# An antibody Fv against an actinomycete polyketide cyclase

The starting design is an antibody Fv whose heavy chain (HC) and light chain (LC) sit across helices, strands and loops of the target, an Actinomycetes protein of the polyketide cyclase / dehydrase and lipid transport family.

Starting design: VH: QVQLQQSGPGLVKPSGTLSLTCAVSGASSSEKIYVSWVRQSPGRGLEWIGGIDTNDFDLYSPSLKSRVTMSVDQPKNQFSLHLTSVTAADTAVYYCARRLDSSEYWGQGTLVTVSS VL: DIQLTQSPSSLSVSVGDRVTITCRASQAILSFLAWYQQKPGKAPKLLLYAADKLASGVPSRFSGSGSGTDFTLTISSLQPEDFATYYCQHVQPENFFGGGTKVEIK

Target: MPLVVRTISLPVPAARAWDLIGDFAAVDRWMPGIDRLELRGGPPGTPEVERVVHSGGMEFVERLVAVDDAAMRMVYSMPDPPFPIAGHQATLAVTADPGGGCTVSWSARFEADDGVVEAVDEQMGTGAFQVGLDALAKWFDRAGRTS

This is the structural model for those sequences.
Amino acid sequence: MPLVVRTISLPVPAARAWDLIGDFAAVDRWMPGIDRLELRGGPPGTPEVERVVHSGGMEFVERLVAVDDAAMRMVYSMPDPPFPIAGHQATLAVTADPGGGCTVSWSARFEADDGVVEAVDEQMGTGAFQVGLDALAKWFDRAGRTS
Amino acid sequence: QVQLQQSGPGLVKPSGTLSLTCAVSGASSSEKIYVSWVRQSPGRGLEWIGGIDTNDFDLYSPSLKSRVTMSVDQPKNQFSLHLTSVTAADTAVYYCARRLDSSEYWGQGTLVTVSS
Amino acid sequence: DIQLTQSPSSLSVSVGDRVTITCRASQAILSFLAWYQQKPGKAPKLLLYAADKLASGVPSRFSGSGSGTDFTLTISSLQPEDFATYYCQHVQPENFFGGGTKVEIK
């Protein structure tokens, strides 16, 4: 089963990172390149709510599976992905590091034909996960300046 | 009506800095706006430079990342592009653009010539 | 790096003809492809996004197909306003344009 993973280390406490990224319904607050975000199917932040992410001329429907604020972890899926994968499940999590920083991990598992896996890693891993994680580093660098 | 109006000098000396501005109208001041910059030359065709949103999150083409910066002036919804250390290879028509759902809006284009 | 190869580089056609333009990616890009029309002295105009979805206000004579590496733009019955250059674009994770296909009057 293919797995795509990207990580970044941040020089802030884990709770500070989670305050920014732990709201499923507000991903456009920190993730660049989102043209529009819609919510449907339930109250924000509750399982089975969906976010419709419009980005780069593409539409991604993502459904919240679980969120655990104490563990600083969320799980979501794409029930109708715009590319040939099945069984998609993604995890965004923050782990406290020794010494006071944190590590953010963004990963996904899915089924795909062998010839498609590398393209999905490029689109999802490089094009979304790494882009978002790099933007978090910029956010916390900028957050040392007043808004 | 969403409109993108470009401005900036059309002539830049080698080793100088290319600076352009794109003013976005027809959007509310609370609206999140993402603007892309694209350039076009006869020899290289269309080339994406990067983009920035109203939260100052920016993305740059890997090939230009070391020389390009972008900024936004809210509440004016005014987006700026700066490209440093220019050479004749940077001579192009520069466009700003915004995609909104199934529509895409482009500035009028600015020809920038790098010449001594 | 992903490269897009458009073919043909130019076409000579008549009003009413069915026009087919292809865009081939050097590796699979899923459905992350857009098509643009450009007339001389004008900015590019978005025709299609996500490989096969029409942009707002684009006539239904334009259609797109393909996934993976091979993509096609079709104009079912060419109109006089369709003489232009057409570009494909890969939109994520990096943004690349094809070299263009010029559609001109026979």

All structures and binding changes here are computed predictions, not measurements. Numbering is sequential along each chain, not by an antibody scheme.

HC F57 rests against target W30, P32, A135 and W139. HC D58 forms salt bridges with target K138 and R142, as HC D101 does with target R36. LC L30 and F32 together cover a hydrophobic patch including target M58, F60 and F83, while LC Q92 and P93 meet the helix around target Q123.

Each step mutates the parent sequence, meaning the best design so far.

1. Imagine a binder that differs from the start only by LC Y49W, A50L and P93A. How does it compare? Result: predicted affinity is far lower, so the parent sequence stays. Originally, LC Y49 grazes target G57, LC A50 touches target M58, and LC P93 lies along the helix. The variant cannot be placed reliably, and no single mutation can be blamed.

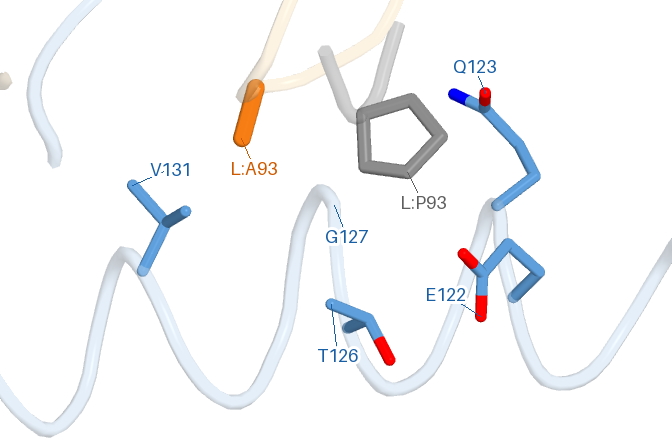
LC P93A beside target E122, Q123, T126 and G127, with the old side chain gray, the new one orange and target residues blue. Dashes in these pictures mark polar contacts in a single prediction; the discussion ignores those that don't recur across predictions.

2. Would LC S31Y outcompete the parent sequence? Result: plausibly not; they are predicted to be evenly matched, and the mutation is dropped. Serine only brushes the target, whereas tyrosine lies against target P82, F83 and P84. However, LC Q92 and P93 lose helix contacts, which may cancel the gain.

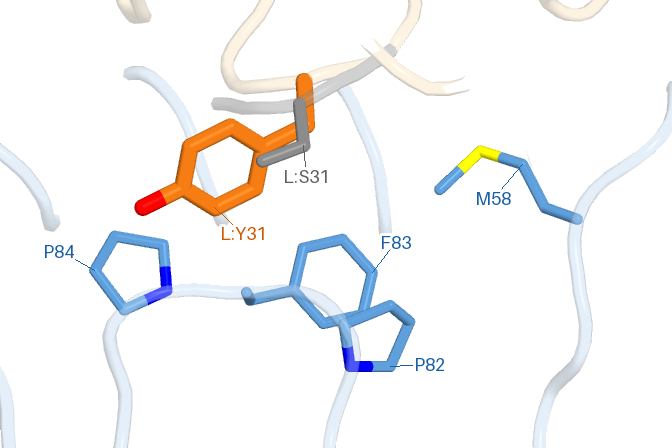
LC S31Y with target M58, P82, F83 and P84.

3. How does HC Y34N with LC F32Y and A50G compare? Result: it closely matches the parent sequence in predicted affinity and is not kept. The smaller HC N34 and LC G50 retain only glancing contact with target G33 and M58, respectively. LC Y32 loses target F83 but still meets M58, F60 and Q123, suggesting that either aromatic ring can serve.

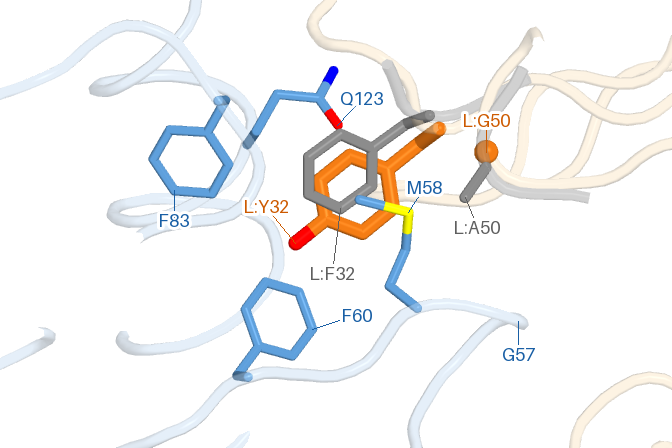
LC F32Y and A50G with target M58, F60, F83 and Q123.

4. Is HC L59G with LC A28L and F32L a favorable change? Result: no, it is predicted to be unfavorable, and the parent sequence stands. LC L28 gains contact with target V116 and A119, but LC L32 loses target F60 and F83, and HC G59 gives up target P32 and V131. The lost hydrophobic packing may outweigh the new contacts.

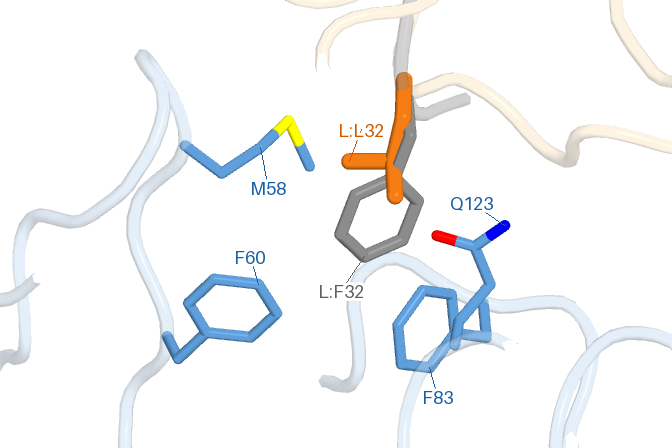
LC F32L with target M58, F60, F83 and Q123.

5. Suppose the only mutation is HC D53S. What happens? Result: computed affinity is far lower, so aspartate stays. It scarcely reaches target P32, yet the serine variant has no dependable bound arrangement. Direct contacts do not explain this; perhaps aspartate supports the shape of CDR-H2.

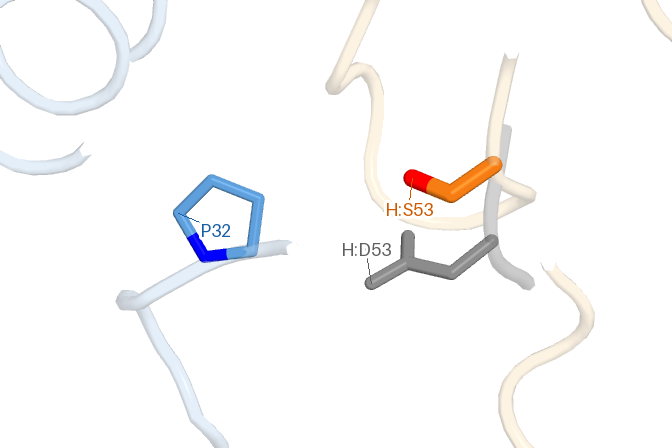
HC D53S with target P32.

6. Would HC L59I with LC Q92N outcompete the parent sequence? Result: yes, it is predicted to, and both mutations carry forward. LC Q92 hydrogen-bonds to target Q123 through its own backbone, whereas the shorter asparagine bonds to both the backbone and side chain of that residue. HC I59 loses leucine's steady contacts, so the added bonding is a plausible cause, though neither mutation is tested alone.

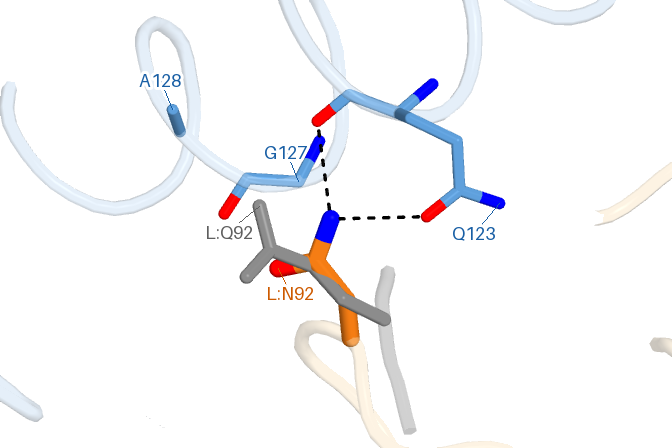
LC Q92N with target Q123, G127 and A128.

7. How does HC R99G with LC Y49L and A50R fare? Result: its predicted affinity falls short, and it is discarded. LC L49 still touches target G57 and LC R50 adds target P82, but HC G99 loses arginine's contact with target G57. The binder shifts, gaining some bonds while losing the salt bridge to target R36 and a hydrogen bond to target Q123, apparently a poor trade.

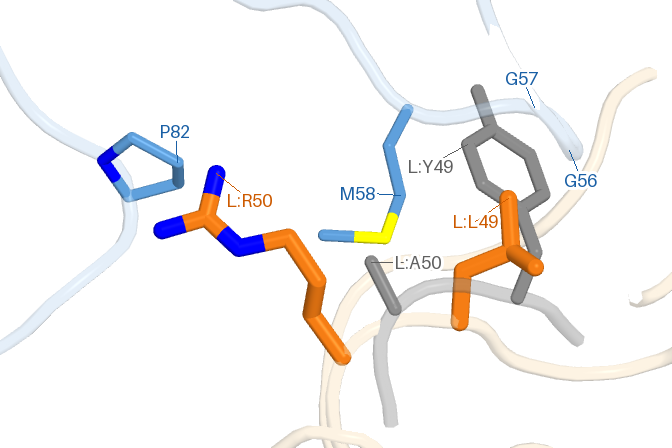
LC A50R and Y49L with target G56, G57, M58 and P82.

8. Is HC D56S favorable? Result: it is neutral in the prediction, leaving the parent sequence unchanged. This position hydrogen-bonds to target R142 through its backbone, which serine can also do. HC D58 loses a hydrogen bond to target K138 at little apparent cost.

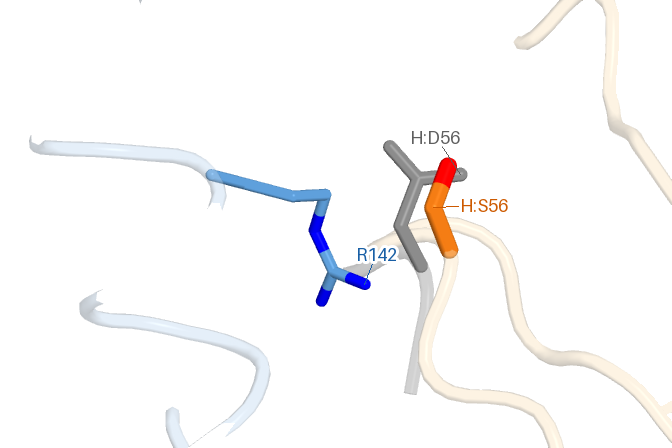
HC D56S with target R142.

9. Imagine changing only LC P93Y. How does the variant compare? Result: predicted affinity is higher, and it becomes the parent sequence. Tyrosine keeps proline's contacts with target G127 and V131, adds target T126 and hydrogen-bonds to target E122. The gain may reflect a longer side chain or a backbone freed from proline's ring, and need not depend on that bond.

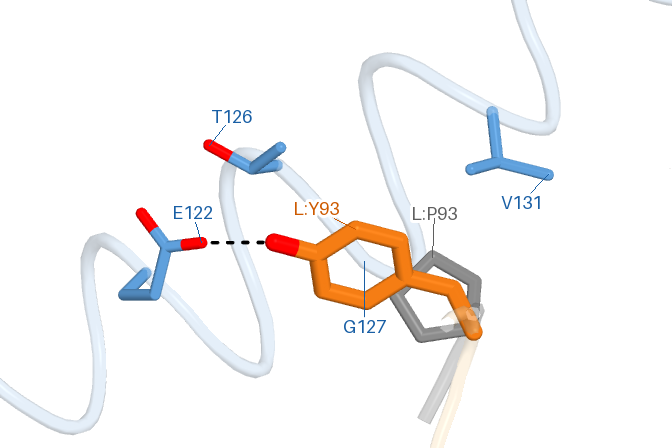
LC P93Y with target E122, T126, G127 and V131.

10. Would HC R99Y with LC S31L outcompete the parent sequence? Result: they look evenly matched in the model, so neither mutation is kept. HC Y99 settles against target G57, which arginine now only skims. LC L31 trades serine's hydrogen bond to the target P82 backbone for contact with target M58. The effects may be small or may offset each other.

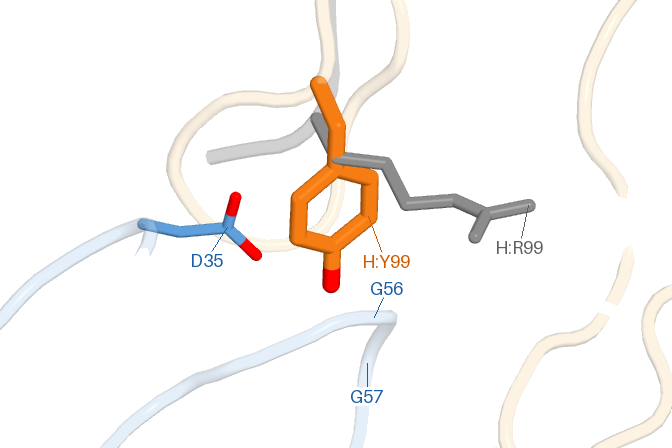
HC R99Y with target D35, G56 and G57.

11. How does LC Y93R compare? Result: predicted affinity closely matches that of the parent sequence, and tyrosine stays. Arginine retains target G127 and V131 but loses the contact with target T126 and the bond to target E122. Those two interactions therefore seem dispensable.

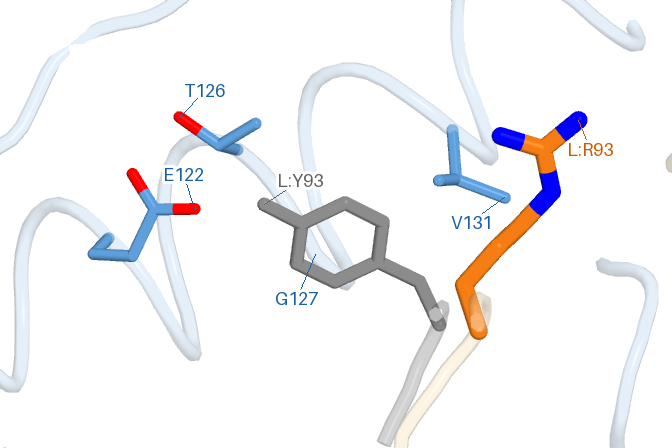
LC Y93R with target E122, T126, G127 and V131.

12. Is HC R99D with LC Y93P favorable? Result: no, modelled binding weakens, and both are rejected. HC D99 puts a negative charge beside target D35, where repulsion is likely. Proline reverses step 9, and LC N92 loses its hydrogen bonds to target Q123. Either mutation could contribute.

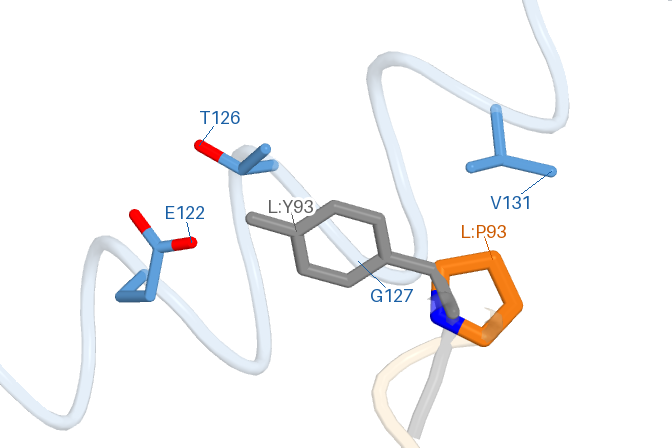
LC Y93P with target E122, T126, G127 and V131.

13. Consider LC I29Q alone. What follows? Result: predicted affinity is far lower, so isoleucine remains. Both residues merely graze target Q123, leaving the loss unexplained by contacts. The hydrophobic isoleucine may brace CDR-L1, positioning LC L30 and F32.

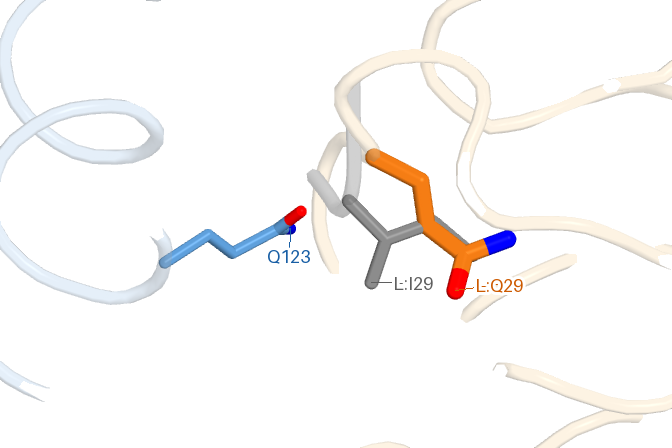
LC I29Q with target Q123.

14. Would HC R99W outcompete the parent sequence? Result: yes, it is expected to, and the mutation is adopted. Tryptophan lies against target D35, G56 and G57, which arginine hardly reaches. Glycines leave the backbone exposed to a flat ring, and tryptophan plausibly covers more of it than the tyrosine of step 10.

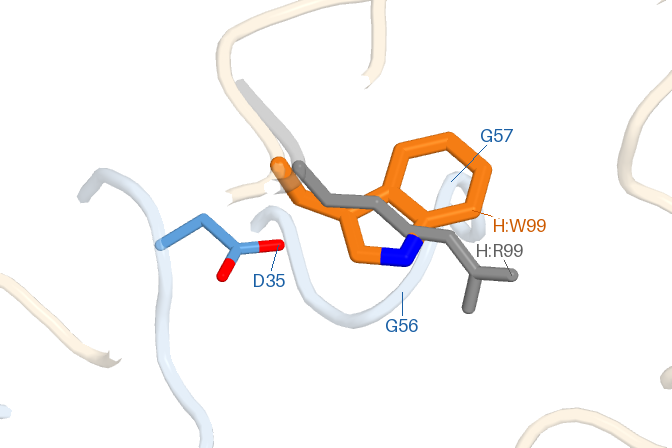
HC R99W with target D35, G56 and G57.

15. How does HC K32R measure up? Result: computed affinity is about the same, and the parent sequence is retained. Both long, basic residues hydrogen-bond to the backbone of target D28 and M31. A few packing contacts disappear, seemingly without much consequence.

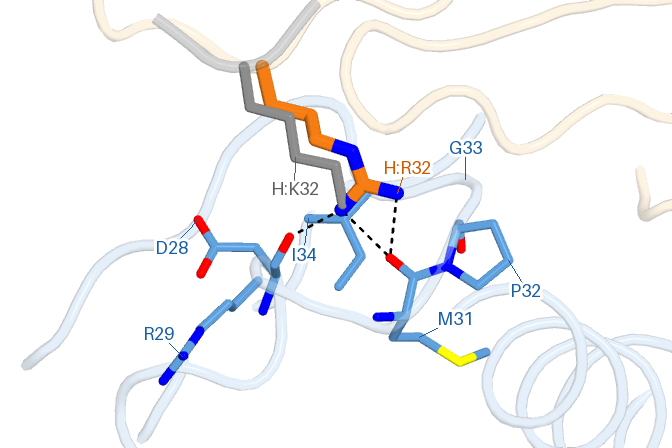
HC K32R with target D28, M31 and their neighbors.

16. Is the combination HC K32Y, Y34R and D56E favorable? Result: yes, predicted binding improves, and all three are kept. HC Y32 exchanges lysine's bonds for packing against target P32 and G33 and a hydrogen bond to the latter's backbone. HC E56 loses a backbone bond to target R142 but keeps the salt bridge and adds packing. HC position 34 goes from slight contact to nothing steady. Closer packing may explain the gain, but the mutations are not separated.

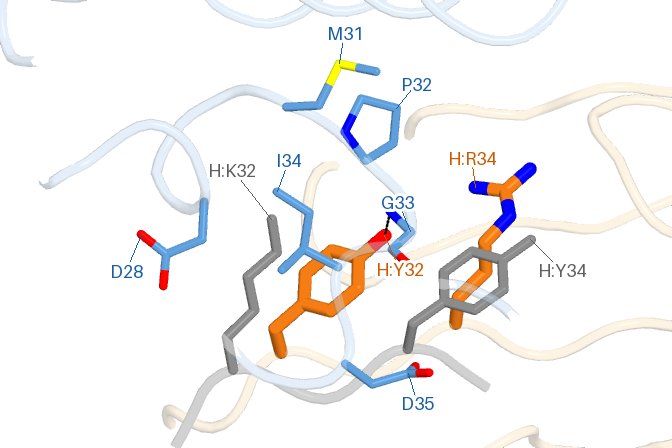
HC K32Y and Y34R with target D28, M31, P32, G33 and D35.

The best design overall carries HC K32Y, Y34R, D56E, L59I and R99W with LC Q92N and P93Y, and is predicted to bind far better than the start.

Final design: VH: QVQLQQSGPGLVKPSGTLSLTCAVSGASSSEYIRVSWVRQSPGRGLEWIGGIDTNEFDIYSPSLKSRVTMSVDQPKNQFSLHLTSVTAADTAVYYCARWLDSSEYWGQGTLVTVSS VL: DIQLTQSPSSLSVSVGDRVTITCRASQAILSFLAWYQQKPGKAPKLLLYAADKLASGVPSRFSGSGSGTDFTLTISSLQPEDFATYYCQHVNYENFFGGGTKVEIK

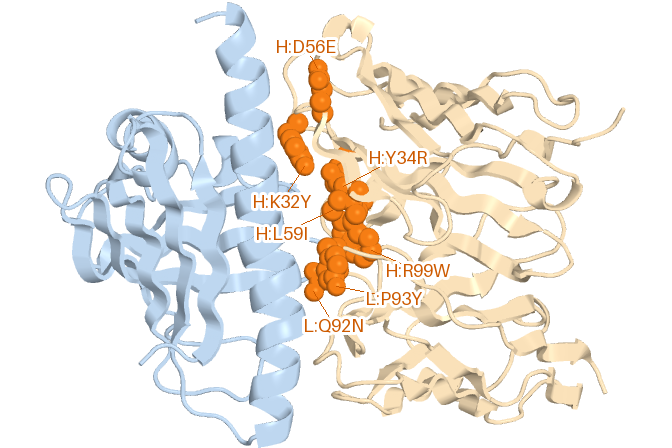
The final complex, with the target pale blue, the binder pale orange and side chains that differ from the start as orange spheres.

The predictions favor broad side chains against the target's glycine-containing loops: HC W99 over target G56 and G57 and, less certainly, HC Y32 over target P32 and G33. Hydrophobic residues cover the nonpolar patches, with LC L30 and an aromatic LC 32 around target M58, F60 and F83, and HC F57 and I59 by target V131.

Along the helix, they favor hydrogen bonds to target Q123, supplied by LC N92 and H90, and tyrosine or arginine over proline at LC 93. Acidic HC E56 and D101 complement target R142 and R36.

They argue against HC D53S and LC I29Q, although both positions scarcely touch the target when tested. On weaker evidence from combined mutations, they also discourage glycine or aspartate at HC 99, glycine at HC 59, loss of the ring at LC 32, and replacing LC Y49 while enlarging LC A50.